Student: The target is an SMI1/KNR4 family protein from Alphaproteobacteria: MVLSRCMTNILNFKFEKTDEGAEAILPCVDGVGLDQLVAEFERTSGYNDPAGGYGGLIPSHYFFGPLPSYFLGQEEPVIGDEQGEIYVLSCECGEVGCWPLVAHVRLHEDKVVWDGFSQPHRPSRNYENFGPFVFERKQYEKAVEALVRYDDL

The starting nanobody, numbered sequentially, is: QVQLQESGGGTVQPGGSLKLSCSAAPEIADSIRRMGWFRQAPGQEREFVAGIGMRRGRAYYADSVKGRFTISRDNAMNAVYLQMNSVKAEDTAVYYCAAQAVITEGGGKILEIYWGQGTQVTVSS

Modelled complex:
């Protein structure tokens, strides 16, 4: 039996200053920070080595490419060779290589899907039940276009 | 143990030109996915300057340097260059080469970021 997931999620970004003054970009799904969502998933899955420890992306610490095209999966893959692979969270220390969360962005006619989550430093963890998050394509595109101001910083 | 070697820094007059170079050790060259340059001026946060992707060779620039700086790489993919033209006082900073590499560790692929030691660029009249 295949269950249809007809509900769409809403993507927004929080923009926060670090103690050093850098801009951090935190994805939020349905008003909840993705860092909080994944930490809760990790705790309930028994992934306590550690659970959590994430922060937003910091473009002054790592070049992701132009942010709108990055979140559309149109830049070079971050870890593997598969198109659409992106970091969606960094380490709480501010360095993405330290403790990232990876997702796969899949573009459909009317939807954008985040699935295929992984923690590269814990490759045995199973994230199949984290997400998927399904966004209406026009809303998603509008949300990521708002990030163009960070390309001007 | 040196993974990235930078060169080419120095003093240049406003409106002048300077070329920075960065070479990667052969041991890491095949793992590198992106290379680029960041800079840090006194009292400022480190900021992205320019980068180049290894798969498609696409170049990227911060708005503050667009049209004035050009990043390029050697065809052997072991070195990158930053051609700095029409320099301004605001370009005064320590410039750091960065290489973003993917390595295999513990059965998984992880990001490793290599940084150069930094090279000073000073724009003064």

Every structure and outcome here is a computed prediction, not a measurement.

Does Arg55Gly + Gln100Ile strengthen or weaken the modelled complex?

Tutor: It weakens it greatly. In the binder's CDR2, Arg55 touches target Glu76 and forms a salt bridge with target Asp81, while Gln100 in CDR3 rests against target Tyr62. The variant has no reliable placement, and either edit could be responsible.

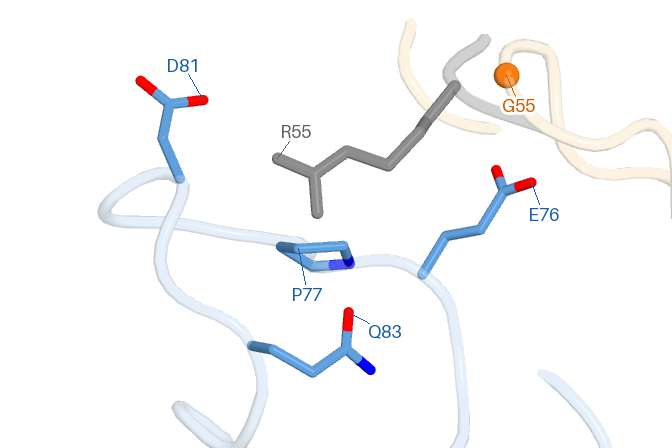
Arg55Gly, old side chain gray and new orange, with target residues including Glu76 and Asp81 in blue. Only one of the repeated predictions is pictured each time, with dashes for its possible hydrogen bonds; a bond that most other predictions lack is treated as absent in the text.

Student: Predict the consequence of Arg58Tyr + Lys109Trp for target engagement.

Tutor: Probably far weaker engagement. Binder Arg58 pairs with target Glu75, and binder Lys109 lies against target Ile79. Trading both positive charges for aromatic rings may suit this acidic surface poorly, but the model finds no dependable arrangement to inspect.

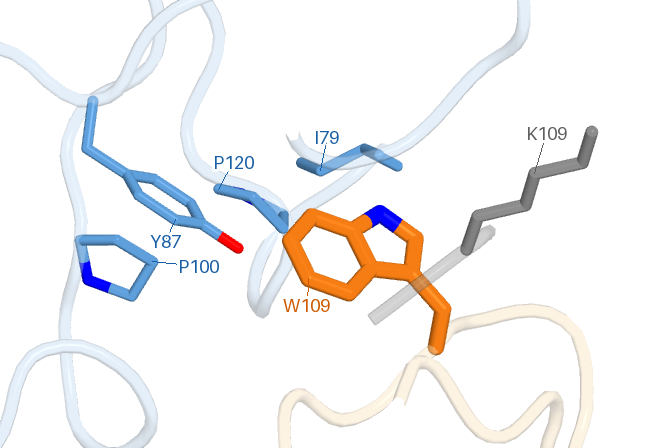
Lys109Trp with target Ile79, Tyr87, Pro100 and Pro120.

Student: Does predicted binding survive Arg56Phe + Arg58Lys intact?

Tutor: Yes, and it improves, making this the incumbent. Phe56 lies against target Glu76, replacing a backbone hydrogen bond, while Lys58 gives up the salt bridge to target Glu75. Binder Arg34, Lys109 and Leu111 gain contacts with target Phe64, Gly80 and Val96, respectively. Better overall seating may explain the gain.

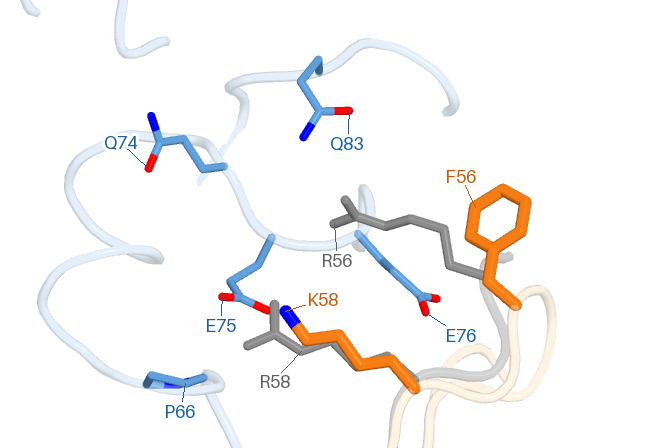
Arg56Phe + Arg58Lys near target Glu75 and Glu76.

Student: Is Arg34Asn + Gly107Val expected to keep, gain or lose binding?

Tutor: It is likely to lose a great deal. Arg34, in the binder's CDR1, touches target Phe63 and Val78 and hydrogen-bonds to the backbone of target Phe64 and Glu76. Short, polar asparagine holds no lasting contact, and Val107 meeting target Pro123 apparently cannot compensate.

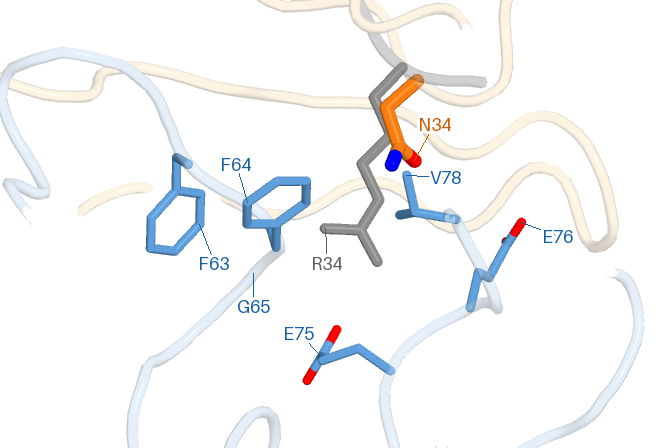
Arg34Asn with target residues including Phe63, Phe64, Glu76 and Val78.

Student: Does Gly106Trp + Gly107Met strengthen or weaken the predicted complex?

Tutor: It weakens it. Both CDR3 glycines only graze target Pro123. Met107 now leans on that proline, but Trp106 finds no stable partner. Binder Lys109 gains a salt bridge to target Asp81, yet contacts with target Phe63, Phe64 and Gly80 are lost. The loop may need glycine's flexibility.

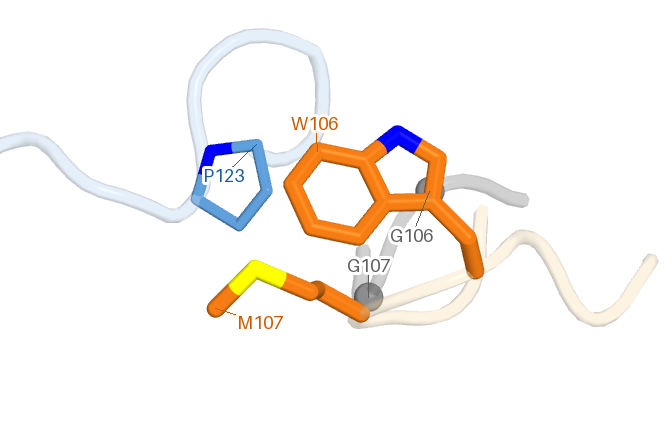
Gly106Trp + Gly107Met near target Pro123.

Student: What do you predict for engagement with Gly53Arg + Lys58Glu?

Tutor: Probably much weaker engagement. Binder Gly53 skims target Glu76, and binder Lys58 skims target Glu75 and Glu76. The variant cannot be placed reliably. Arginine may crowd the loop, or glutamate may repel those acidic neighbours.

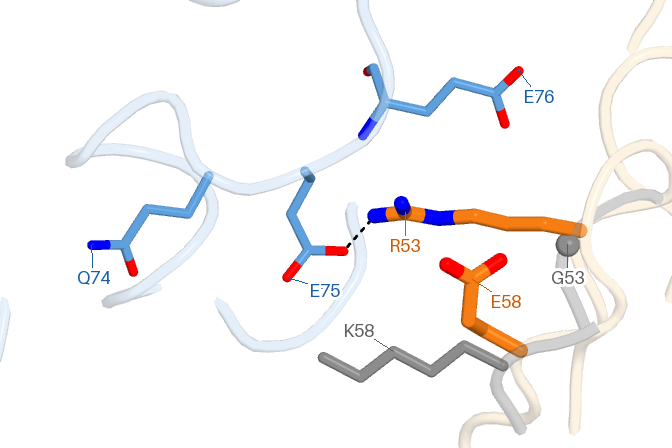
Gly53Arg + Lys58Glu with target Gln74, Glu75 and Glu76.

Student: Does modelled binding come through Tyr60Lys + Gly107Pro intact?

Tutor: No, it weakens sharply. Tyr60, in the binder's CDR2, sits against target Phe63, Pro66 and Glu75 and hydrogen-bonds to that glutamate. No trustworthy complex emerges. Lysine lacks the broad ring, and proline may constrain CDR3 near target Pro123.

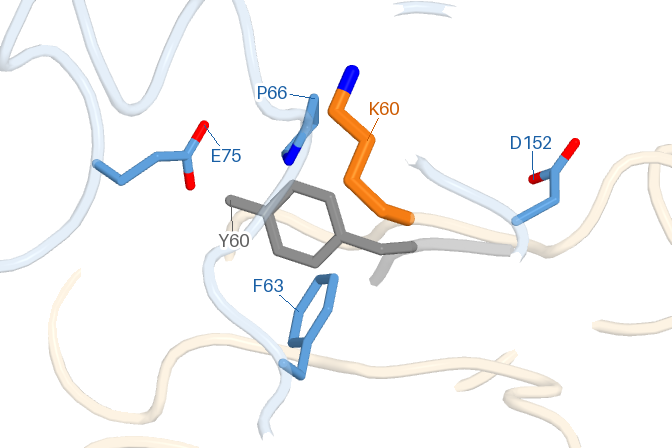
Tyr60Lys with target Phe63, Pro66, Glu75 and Asp152.

Student: Should I expect Arg34Tyr + Gly51Asp to keep, gain or lose binding?

Tutor: Expect a large loss. Binder Arg34 touches target Phe63 and binder Gly51 brushes it, but the variant's placement is uncertain. A bulky tyrosine, or a negative charge beside that hydrophobic ring, could be the trouble.

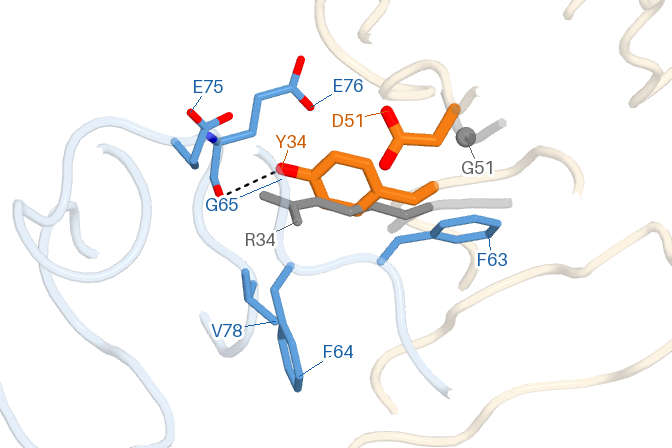
Arg34Tyr + Gly51Asp with target residues including Phe63 and Glu76.

Student: Does Gly51Val + Lys58Arg strengthen or weaken the computed complex?

Tutor: It weakens it. Val51 presses on target Phe63, while Arg58 only grazes target Glu75. Binder Arg34 loses its hold on target Phe63, Phe64 and Glu76, so valine may be gaining its contact at a neighbour's expense.

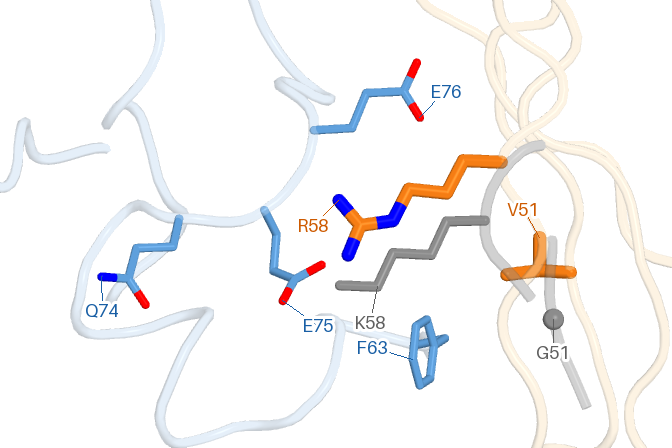
Gly51Val + Lys58Arg near target Phe63, Glu75 and Glu76.

Student: Predict how Tyr60Ser + Gly107Ile affects engagement.

Tutor: Probably far weaker engagement, with no credible placement. Serine keeps a hydroxyl but seems too short to cover target Phe63 and Pro66 as binder Tyr60 does. Gly107 is replaced too, so the blame is unresolved.

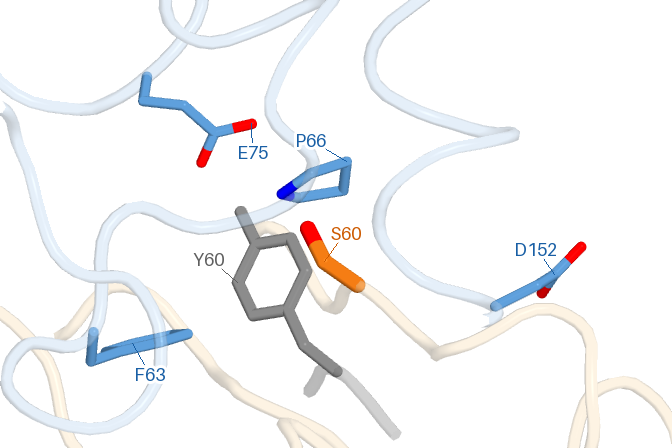
Tyr60Ser with target Phe63, Pro66, Glu75 and Asp152.

Student: Does predicted binding survive Tyr60Arg + Leu111Ser?

Tutor: No, it weakens greatly. Arg60 keeps target Pro66 and forms a salt bridge with target Glu75, but leaves target Phe63. In the binder's CDR3, Leu111 nestles among target Tyr62, Tyr87, Val96 and Gly97, of which serine retains only Tyr87. The charge pair apparently cannot repay the lost hydrophobic contact.

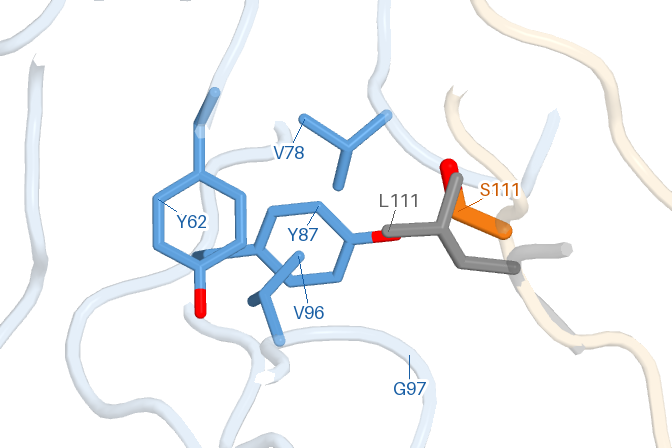
Leu111Ser with target Tyr62, Val78, Tyr87, Val96 and Gly97.

Student: Is Lys109Arg + Leu111Lys expected to keep, gain or lose binding?

Tutor: It is likely to lose heavily, and no convincing complex forms. Arginine preserves the charge of binder Lys109 beside target Ile79 and Gly80. The likelier culprit is lysine in Leu111's hydrophobic niche, since burying a charge is costly.

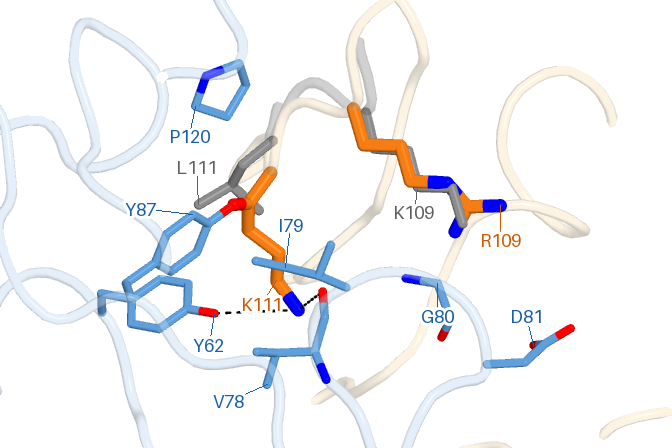
Lys109Arg + Leu111Lys with target residues including Tyr62, Ile79, Gly80 and Tyr87.

Student: Does Phe56Leu + Ile110Val strengthen or weaken the modelled complex?

Tutor: It weakens it. Leu56 still meets target Glu76, but Val110 keeps target His121 while losing Pro120. Contacts with target Phe64, Gly80 and Val96 also disappear. The smaller side chains may fill the interface less snugly.

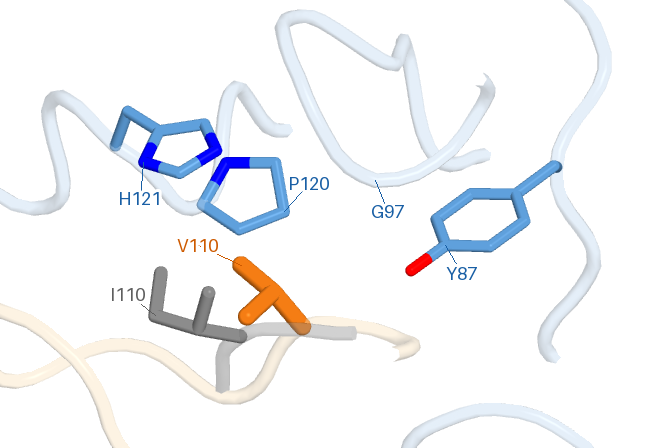
Ile110Val with target Tyr87, Gly97, Pro120 and His121.

Student: Predict the consequence of Arg34Leu + Arg55His for engagement.

Tutor: Probably much stronger engagement, and this becomes the incumbent. Leu34 stays against target Phe63 without arginine's hydrogen bonds. Binder Arg55 only grazes target Glu76 by now, and His55 has no lasting partner. Binder framework Glu45 gains a hydrogen bond to target Ser60, and binder Ile110 takes over target Gly97 from Leu111. Leucine may suit the aromatic surface, though the contacts hardly explain so large a gain, and neither edit is tested alone.

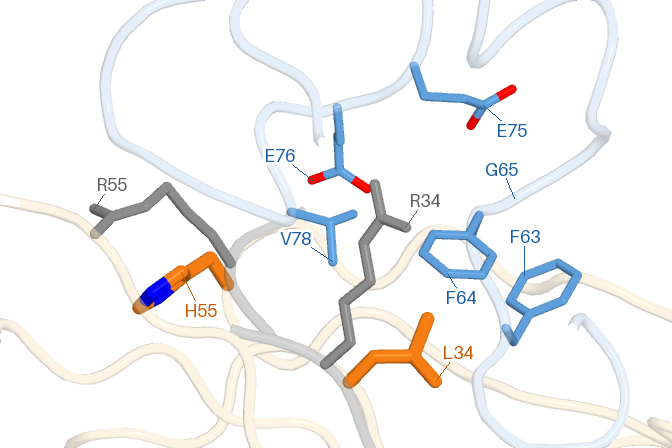
Arg34Leu + Arg55His with target residues including Phe63, Glu76 and Val78.

Student: Does computed binding survive Gln100Ile + Glu105Ile intact?

Tutor: No, it weakens severely, leaving no dependable placement. Binder Gln100 lies against target Tyr62 and Phe63 and hydrogen-bonds to the latter's backbone, which isoleucine's side chain cannot do. Binder Glu105 only brushes target Pro120 and His121, making position 100 the stronger suspect.

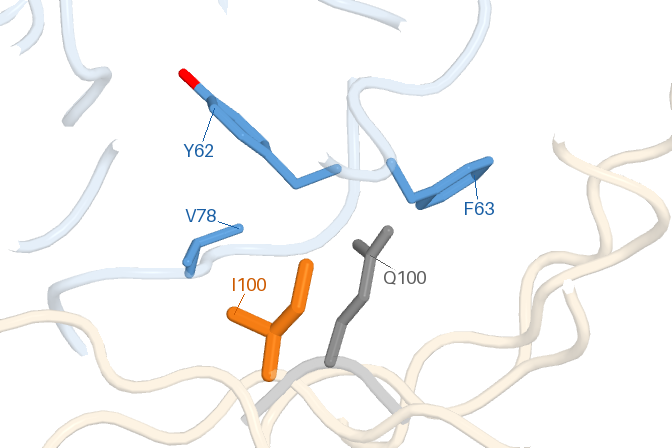
Gln100Ile with target Tyr62, Phe63 and Val78.

Student: Would you expect Lys58Ser + Gln100Leu to keep, gain or lose binding?

Tutor: It is likely to lose a lot. In the incumbent, Lys58 forms a salt bridge with target Glu75; Ser58 instead hydrogen-bonds to target Glu76. Leu100 keeps target Tyr62 but loses Phe63. The binder shifts, gaining a salt bridge to target Asp81 while its framework slips off target Ser60. The original polar contacts may hold it in register.

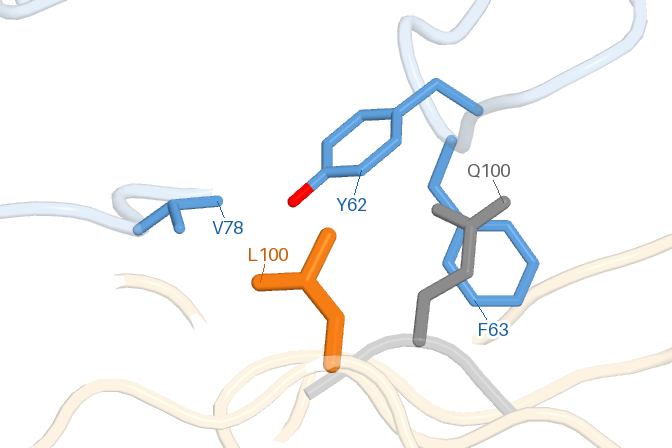
Gln100Leu with target Tyr62, Phe63 and Val78.

Student: Which design is best overall, and what does this target want?

Tutor: The best carries Arg34Leu + Arg55His + Arg56Phe + Arg58Lys. It is predicted to bind far better than the start, with a confidently modelled interface: QVQLQESGGGTVQPGGSLKLSCSAAPEIADSIRLMGWFRQAPGQEREFVAGIGMHFGKAYYADSVKGRFTISRDNAMNAVYLQMNSVKAEDTAVYYCAAQAVITEGGGKILEIYWGQGTQVTVSS

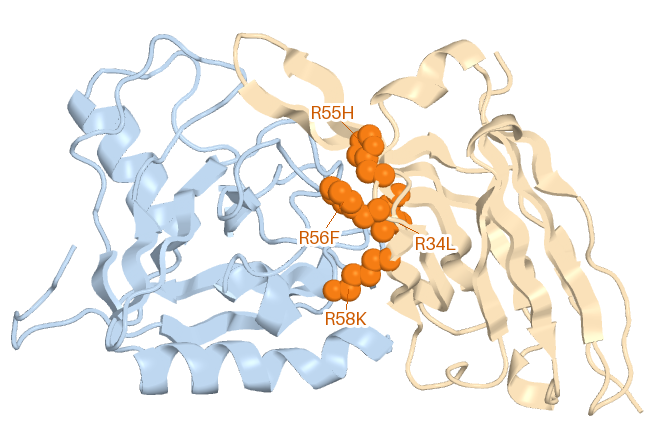
The final complex, target pale blue and binder pale orange, with side chains that differ from the start as orange spheres.

Since every step pairs edits, preferences at single positions are inferences. The predictions favor hydrophobic cover for target Phe63, from binder Leu34, Phe38, Phe48 and Tyr60. They also favor full-sized aliphatic side chains in CDR3, with Leu111 against target Tyr62, Ile79, Tyr87 and Val96, and Ile110 against target Pro120 and His121.

Around that core, they favor binder Phe56 against target Glu76 and well-placed polar partners: binder Gln100 for the target Phe63 backbone, binder Glu45 for target Ser60, binder Lys58 and Tyr60 for target Glu75, and binder Lys109 for target Asp81.

They argue against enlarging the binder's glycines at 51, 53, 106 and 107, removing Tyr60's ring, making position 100 aliphatic or 111 polar, and placing negative charge beside the target's glutamates.